# Side-chain chemistry of a minibinder against a DUF305 domain-containing protein

The chosen site on the DUF305 domain-containing protein of Georgfuchsia toluolica posed a mixed chemical problem. Its helices presented nonpolar residues, including Leu64, Ile65, Ile80, Val84 and Val85, among charged ones such as Arg61, Lys74, Glu77 and Glu78. A binder had to cover the former without stranding the latter away from water or a partner.

Target sequence: MGGSDVPARYGATFARFASGMDLGMDKMMRDMHAPGYTGNADVDFLAMMIPHHEGAVEMARLVLIHGRDPLTRKLAEEIIASQVVEIEGMKRRLAILSAKSGPERDEFPALAGTRGSP

Starting binder sequence: MKEELTRKLMKKLYKTMLRIFFDDLPEDLSPEERKKLMEERFEAFKEVFEELVKEYGVDKSELKSIKSSLFKFFLDIIKDYLNS

Structure prediction before any mutation:
């Protein structure tokens, strides 16, 4: 690992930020790999992307706490707001797919011109 | 329709909360000044929360879920800020 004392090099406040970023990345990687592949690409995508987004939210939270640049903070705020909504949607979709055994709506095409709303 | 409105409310609440707490955040505050500022911003957020919930009119079950996650996230980030 290059720069084994990188956080200490740049002062205590930055050390807390970097430590949080590193710990968050480690947790994210573990959580993304923990489910393992099931062979269903839709399920596997959701199972991996949920913890990926949770990691991004954590990184954005850290920059809100430790950062000072107003424009970077606005980006972090948008990342958090957008990705918590995506996480909730992915969790709901994952629960639906995990309760089903196969495709249902896609095998019964709607009439031409239908809106497809459930 | 219900899901779209719920997602819009959730995004708006998180974005508004974060803006209220972190936009124009003064530098070099004492610990006491930090605490007072967060208390003032928390009160402002509570009023805005009630207004937005009324505006969007989502189902009670969806609102309960949003409120739980939002307030947990909010309290965690404020605690960490006050301890930073």
């Amino acid at each position: 690992m290059g720069g084994s004392d990188v956080p200490a090099r740049y002062g205590a406040t930055f050390a807390r930020f970097a430590s949080g970023m590193d710990l968050g990345m480690d947790k994210m990687m573990r959580d993304m790999h923990a489910p393992g592949y099931t062979g269903n690409a839709d399920v596997d995508f959701l199972a991996m992307m949920i913890p990926h987004h949770e990691g991004a939210v954590e990184m954005a939270r850290l920059v809100l706490i430790h950062g000072r640049d107003p424009l970077t903070r606005k980006l972090a705020e948008e990342i958090i707001a957008s990705q918590v909504v995506e996480i909730e949607g992915m969790k709901r979709r994952l629960a639906i797919l995990s309760a089903k055994s196969g495709p249902e709506r896609d095998e019964f095409p709607a009439l031409a011109g239908t809106r497809g709303s459930p | 329709m219900k899901e779209e409105l719920t997602r819009k409310l959730m995004k708006k609440l998180y974005k508004t909360m974060l803006r209220i707490f972190f936009d124009d955040l003064p530098e070099d505050l004492s610990p006491e000044e930090r605490k007072k500022l967060m208390e003032e911003r928390f009160e402002a957020f509570k009023e805005v929360f009630e207004e937005l919930v009324k505006e969007y009119g989502v189902d009670k079950s969806e609102l309960k879920s949003i409120k739980s996650s939002l307030f947990k996230f909010f309290l965690d980030i404020i605690k960490d800020y006050l301890n930073s």

The 84-residue binder met the target mainly through its first and third helices. Each variant was made from, and compared with, the best design so far, called the template. All structures and outcomes were computed, and none was measured.

## 1. Isoleucine 77 to asparagine, serine 84 to glutamine

This variant was predicted to bind less tightly than the template. In the binder's third helix, Ile77 had packed against target Arg61, Leu64 and Ile65, whereas Asn77 reached only Arg61. The terminal Gln84 merely grazed target Ile65. Lost nonpolar contact was a plausible cause, although the mutations were not separated here.

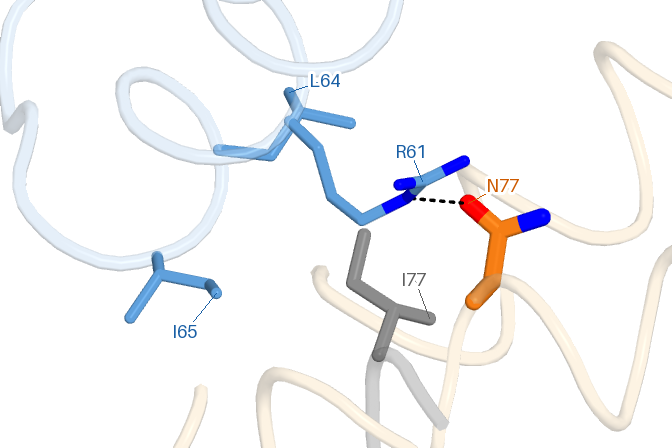
Isoleucine 77 to asparagine beside target Arg61, Leu64 and Ile65, with the old side chain gray, the new one orange and target residues blue. Here and below, any dashes link polar atoms that lie close in one sampled model; the text follows the consensus of the predictions, so the two can differ.

## 2. Leucine 25 to glutamate, phenylalanine 73 to histidine

With both mutations, the modelled complex appeared far less stable. The binder's loop residue Leu25 had rested against target Arg73, and its Phe73 against target Ile80. Both replacements were more polar, but the variant could not be placed reliably, so its contacts were unknown.

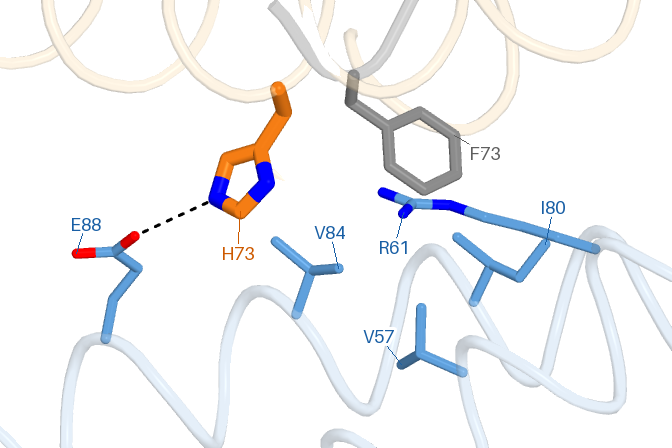
Phenylalanine 73 to histidine, with target Val57, Arg61, Ile80, Val84 and Glu88.

## 3. Phenylalanine 73 to histidine

For this mutation alone, binding was expected to fall sharply. His73 left target Ile80 and only brushed Arg61, while the binder's Ile77 lost target Arg61 and Leu64. The smaller, polar ring probably covered this nonpolar patch poorly and unsettled the packing one turn away.

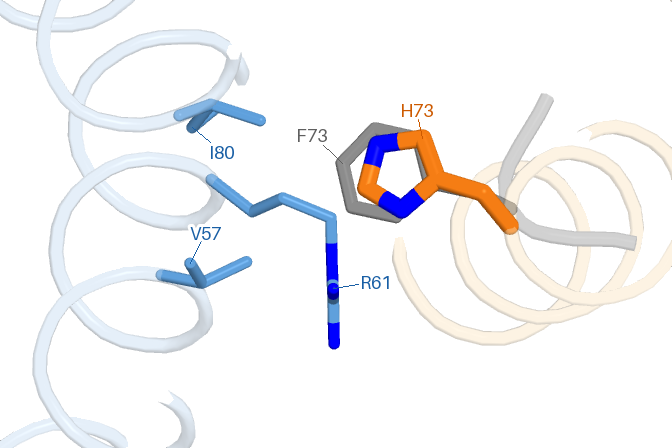
Phenylalanine 73 to histidine, with target Val57, Arg61 and Ile80.

## 4. Lysine 11 to glutamine, phenylalanine 22 to glycine

The pair greatly lowered predicted affinity, and no dependable binding geometry emerged. In the first helix, Lys11 had formed a salt bridge with target Glu78 and a hydrogen bond with Ser82, while Phe22 had packed against target Leu64. Glutamine removed the charge and glycine the entire ring; either could have been responsible.

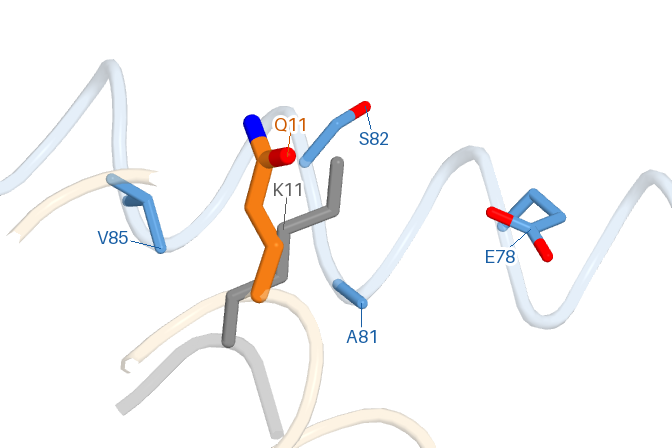
Lysine 11 to glutamine, with target Glu78, Ala81, Ser82 and Val85.

## 5. Threonine 16 to isoleucine

Modelled binding deteriorated with this mutation. Neither side chain at this first-helix position touched the target consistently, and the backbone of binder Phe22 actually gained a hydrogen bond to target Arg73. The contacts did not explain the decline.

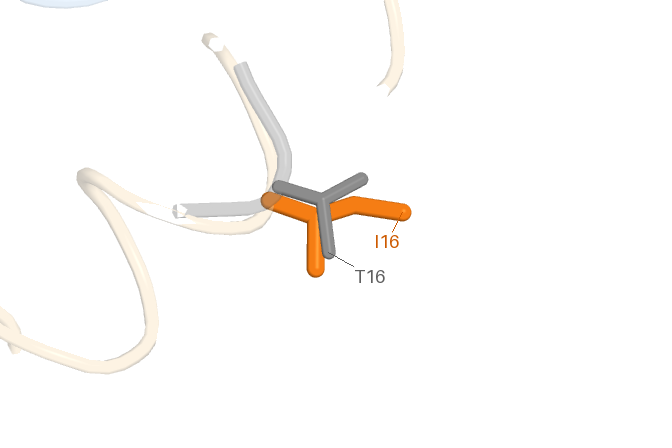
Threonine 16 to isoleucine, with no target residue near enough to draw.

## 6. Arginine 7 to valine, glutamate 62 to tryptophan

This variant was computed to be a much weaker binder. Arg7 had packed against target Val85, which the short Val7 scarcely reached, and Trp62 lost the glutamate's faint contact with target Arg92. The binder's Lys11 also lost its hydrogen bond to target Ser82. New contacts from binder Leu18 and Phe22 to target Leu64 and Ile65, respectively, apparently did not compensate.

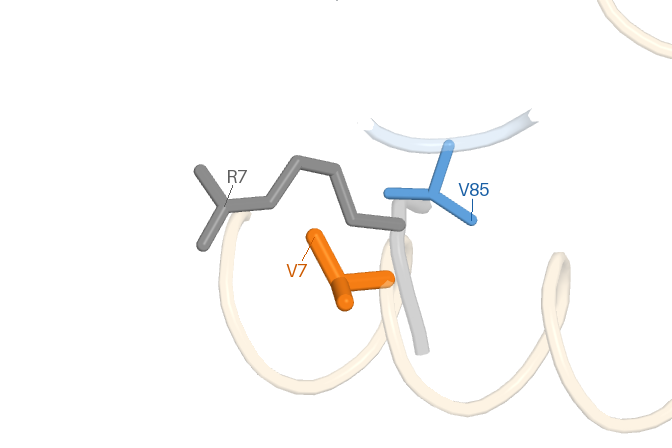
Arginine 7 to valine beside target Val85.

## 7. Serine 84 to threonine

The threonine variant was predicted to bind about as well as the template, which was retained. Ser84 had lightly touched target Ile65 and His66, and Thr84 added an equally faint contact with Arg16. An extra methyl group at the chain end seemed to bury too little surface to matter.

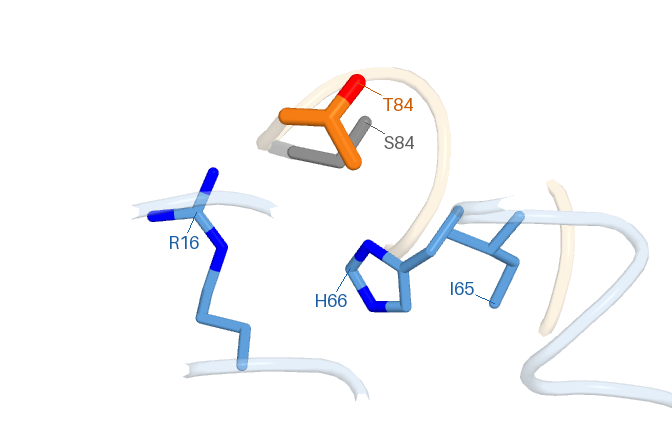
Serine 84 to threonine, with target Arg16, Ile65 and His66.

## 8. Tyrosine 14 to asparagine, serine 84 to asparagine

With the two asparagines, the predicted complex appeared much less stable and had no well-defined arrangement. Tyr14 had laid its ring against target Ala81 and Val84, a surface that a small amide would cover poorly. Since Ser84 had been peripheral, losing the ring was the likelier cause, though it was not tested alone.

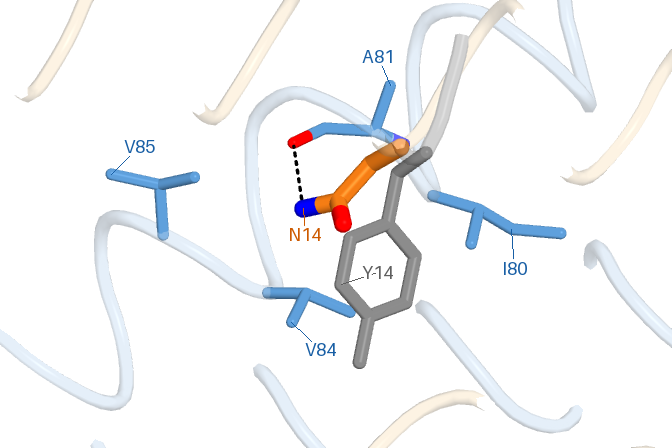
Tyrosine 14 to asparagine, with target Ile80, Ala81, Val84 and Val85.

## 9. Isoleucine 77 to asparagine

With this mutation by itself, binding was expected to fall. Asn77 hydrogen-bonded to target Arg61 but gave up Leu64 and Ile65. Elsewhere, binder Tyr14 took over from Met10 against target Val85 and Glu88. An exposed hydrogen bond, competing with water, probably could not repay the lost hydrophobic packing.

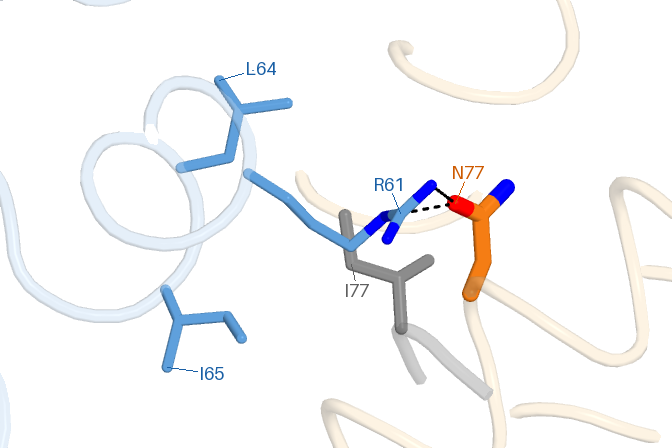
Isoleucine 77 to asparagine, with target Arg61, Leu64 and Ile65.

## 10. Lysine 46 to methionine

Relative to the template, methionine lowered predicted affinity. Position 46, in the second helix, made no lasting target contact with either side chain, yet binder Ile77 lost target Leu64 and Ile65. The effect may have travelled through the binder's fold.

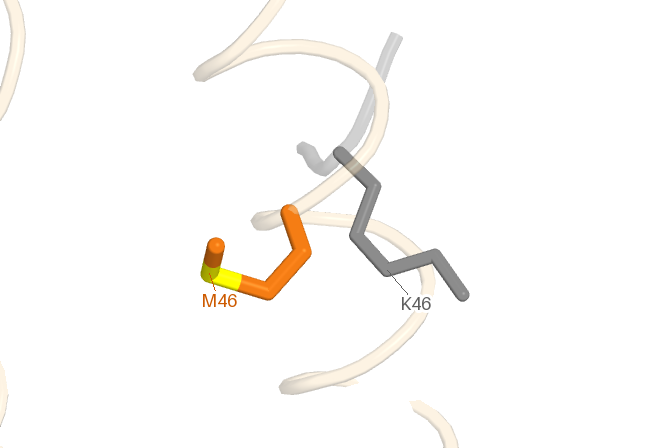
Lysine 46 to methionine, with no target residue in range.

## 11. Phenylalanine 74 to methionine, serine 84 to glutamine

Modelled binding improved, and this variant became the template. Neither Phe74 nor Met74, in the third helix, engaged the target steadily. The longer Gln84 extended the serine's light contacts with target Ile65 and His66 to Thr13 and Arg16. Greater reach or altered internal packing might have helped, but neither mutation could be credited alone. Gln84 had also been present in the unfavorable first variant.

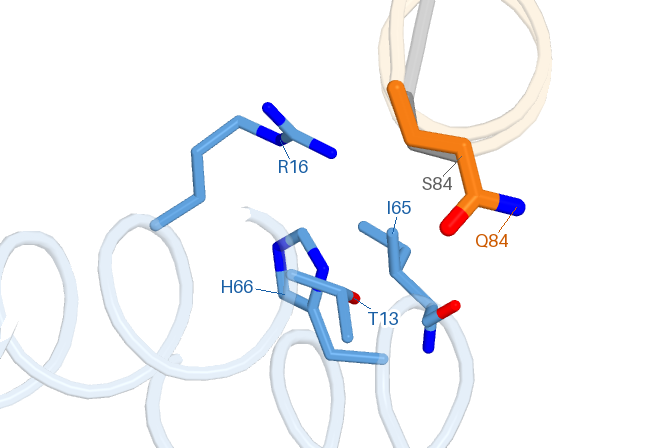
Serine 84 to glutamine, with target Thr13, Arg16, Ile65 and His66.

## 12. Phenylalanine 42 to tyrosine, lysine 67 to serine

This variant was computed to be roughly equivalent to the new template and was not carried forward. The positions, in the second and third helices, lacked persistent target contacts before and after, which was consistent with tolerance of an added hydroxyl and a removed charge.

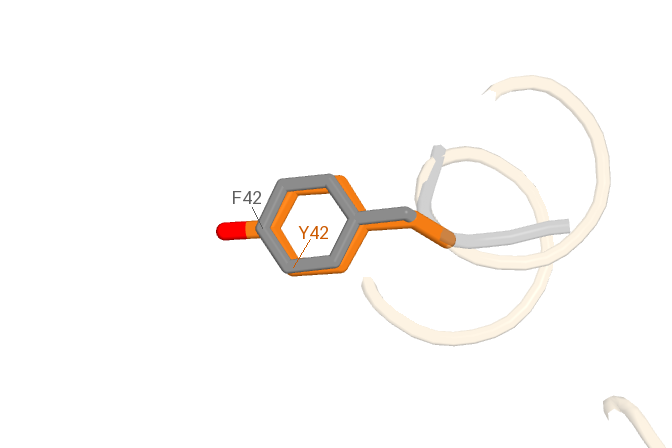
Phenylalanine 42 to tyrosine, with no target residue close enough to show.

## 13. Threonine 6 to lysine, lysine 11 to isoleucine

The double variant was predicted to bind far less tightly. Position 6 stayed clear of the target. Ile11 packed against target Val85 but forfeited the lysine's salt bridge to Glu78, hydrogen bond to Ser82 and packing on Ala81. The binder's Met10 also lost target Val84.

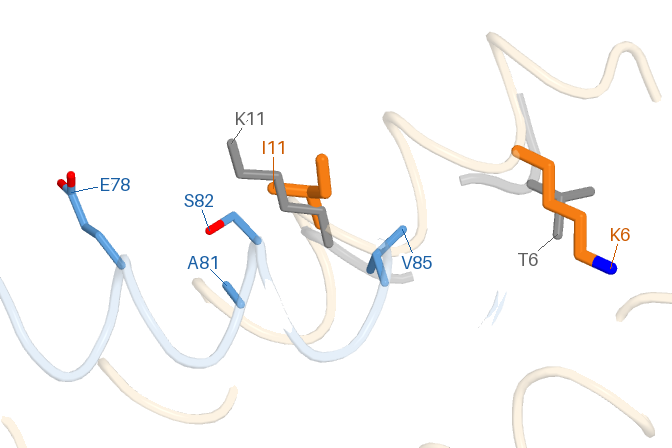
Lysine 11 to isoleucine and threonine 6 to lysine, with target Glu78, Ala81, Ser82 and Val85.

## 14. Lysine 11 to isoleucine

Carrying only this mutation, the modelled complex again appeared far less stable. The same contacts changed, so the mutation at position 6 was not needed for the decline. Lysine seemed suited here because its methylene chain could lie on target Ala81 while its amine served Glu78 and Ser82. Isoleucine offered hydrocarbon alone.

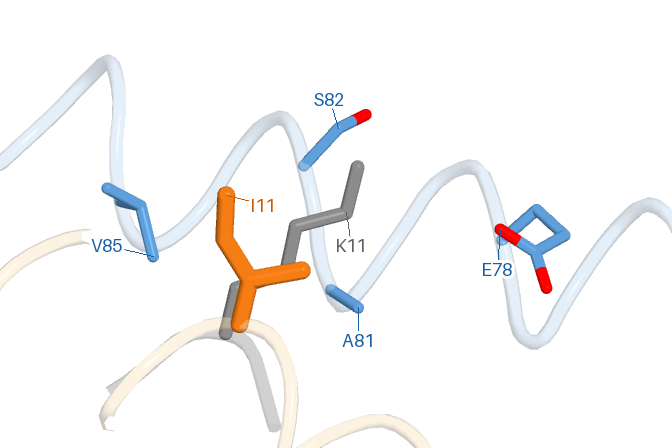
Lysine 11 to isoleucine, with target Glu78, Ala81, Ser82 and Val85.

## 15. Arginine 19 to glutamate, aspartate 23 to arginine

For these charge reversals, binding was expected to fall. Arg19 had grazed target Glu77, and Glu19 now placed a like charge beside it. In the loop, Arg23 escaped the aspartate's own proximity to target Glu77 but lost its salt bridge with Lys74. One repulsion was thus traded for another and an attraction removed, which probably explained the result.

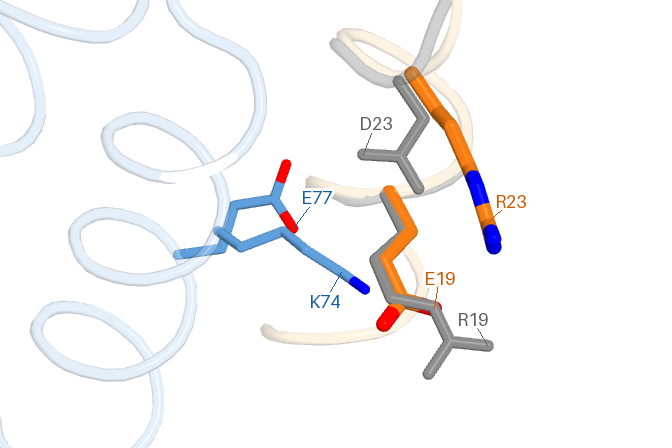
Aspartate 23 to arginine and arginine 19 to glutamate, with target Lys74 and Glu77.

## 16. Arginine 7 to methionine, phenylalanine 22 to isoleucine

Together these mutations lowered predicted affinity substantially. Met7 kept target Val85 and added Glu88 and Arg92, while Ile22 still packed against target Leu64. However, binder Lys11 lost packing on target Ser82, Tyr14 lost target Ala81, and Asp23 lost its salt bridge to target Lys74. The first helix may have been seated less well, through either mutation.

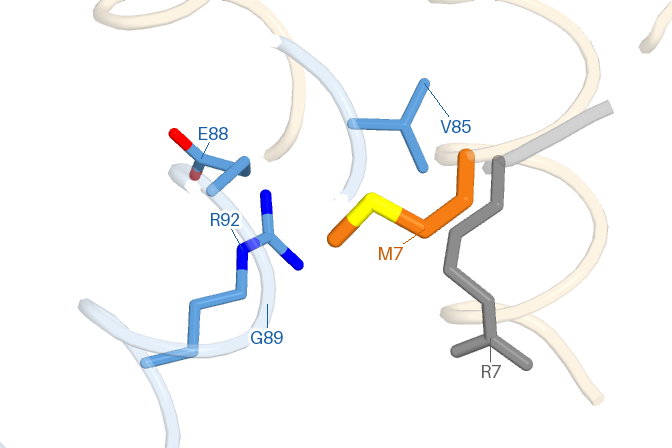
Arginine 7 to methionine, with target Val85, Glu88, Gly89 and Arg92.

## 17. Phenylalanine 21 to leucine

Modelled binding improved, and the leucine variant became the template. Neither residue made steady contact with the target, so no direct interaction explained the gain. A smaller side chain may have let the first helix settle better within the binder.

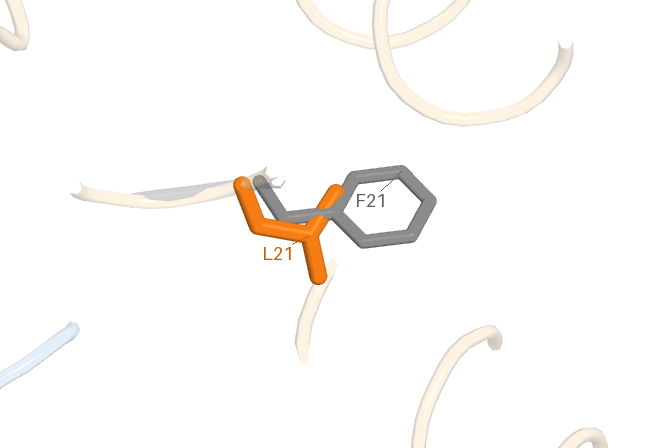
Phenylalanine 21 to leucine, with no target residue near enough to draw.

## 18. Isoleucine 77 to asparagine

On this template, the asparagine variant was computed to be a much weaker binder. Asn77 packed against and hydrogen-bonded to target Arg61, but again abandoned Leu64 and Ile65. The binder shifted, and its Met10 lost target Val84, Val85 and Glu88 as its Tyr14 gained the latter two. Ile77 therefore appeared to help position the whole interface.

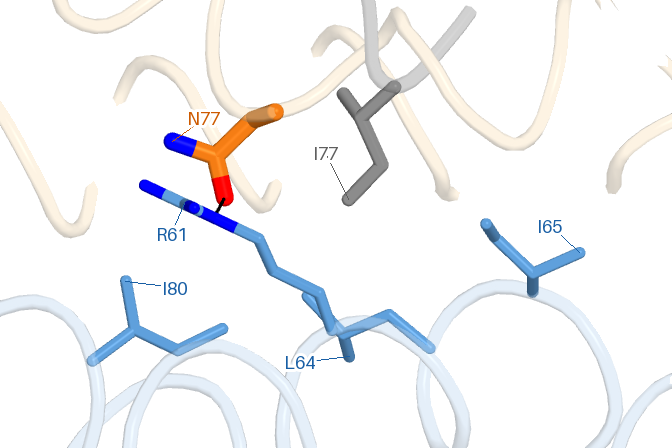
Isoleucine 77 to asparagine, with target Arg61, Leu64, Ile65 and Ile80.

## 19. Serine 69 to lysine, isoleucine 77 to asparagine

This variant was predicted to bind far less tightly than the template. Lys69 just reached target Glu88, where the serine had made no steady contact, and binder Arg19 gained a salt bridge to target Glu77. Asn77 retained only target Arg61, and binder Met10 was again displaced. The added polar contacts did not appear to replace the isoleucine's packing.

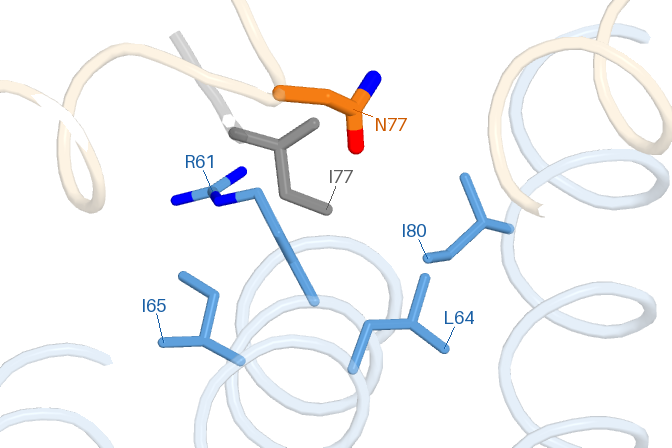
Isoleucine 77 to asparagine, with target Arg61, Leu64, Ile65 and Ile80.

## The final design and the preferences of the site

The best design was variant 17, which combined phenylalanine 21 to leucine, phenylalanine 74 to methionine and serine 84 to glutamine. It was predicted to bind far better than the starting design, through a confidently modelled interface.

Final binder sequence: MKEELTRKLMKKLYKTMLRILFDDLPEDLSPEERKKLMEERFEAFKEVFEELVKEYGVDKSELKSIKSSLFKFMLDIIKDYLNQ

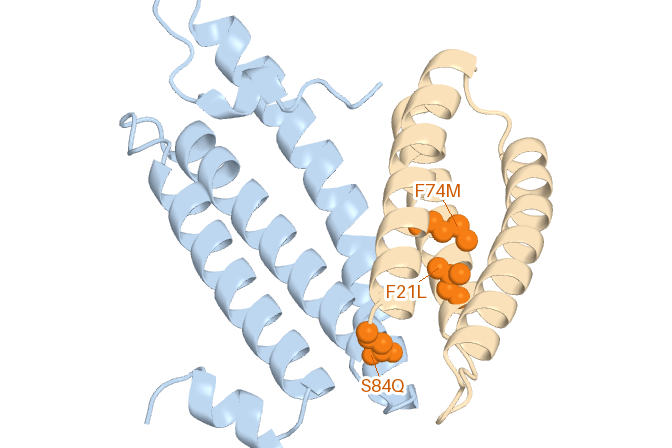
The final complex, with the target pale blue, the binder pale orange and the side chains that differ from the start as orange spheres.

In this complex, binder Gln84 hydrogen-bonded to target Thr13 and the backbone of Ile65. Binder Glu3, Lys15, Asp23 and Asp80 formed salt bridges with target Arg92, Glu78, Lys74 and Arg61, respectively.

The predictions favored a nonpolar center bordered by complementary charges. The clearest preferences were for binder Phe73 against target Val57, Arg61 and Ile80, binder Ile77 against target Arg61, Leu64 and Ile65, and the long, amine-tipped binder Lys11 beside target Glu78, Ala81 and Ser82. Evidence for keeping the binder's Arg7, aromatic Tyr14 and Phe22, acidic Asp23 and nonpolar Leu25 came only from paired mutations, while its Met10 and Leu18 supplied packing that was never varied.

The predictions disfavored polar replacements at binder positions 73 and 77, a purely nonpolar residue at 11, and the joint charge reversal at 19 and 23. Both gains involved replacing a phenylalanine outside the contact surface with a smaller nonpolar residue, though only Leu21 was tested alone. Added hydrophobicity at 16 or 46 was unfavorable. Overall, the predictions favored preserving the central contacts while refining the binder around them.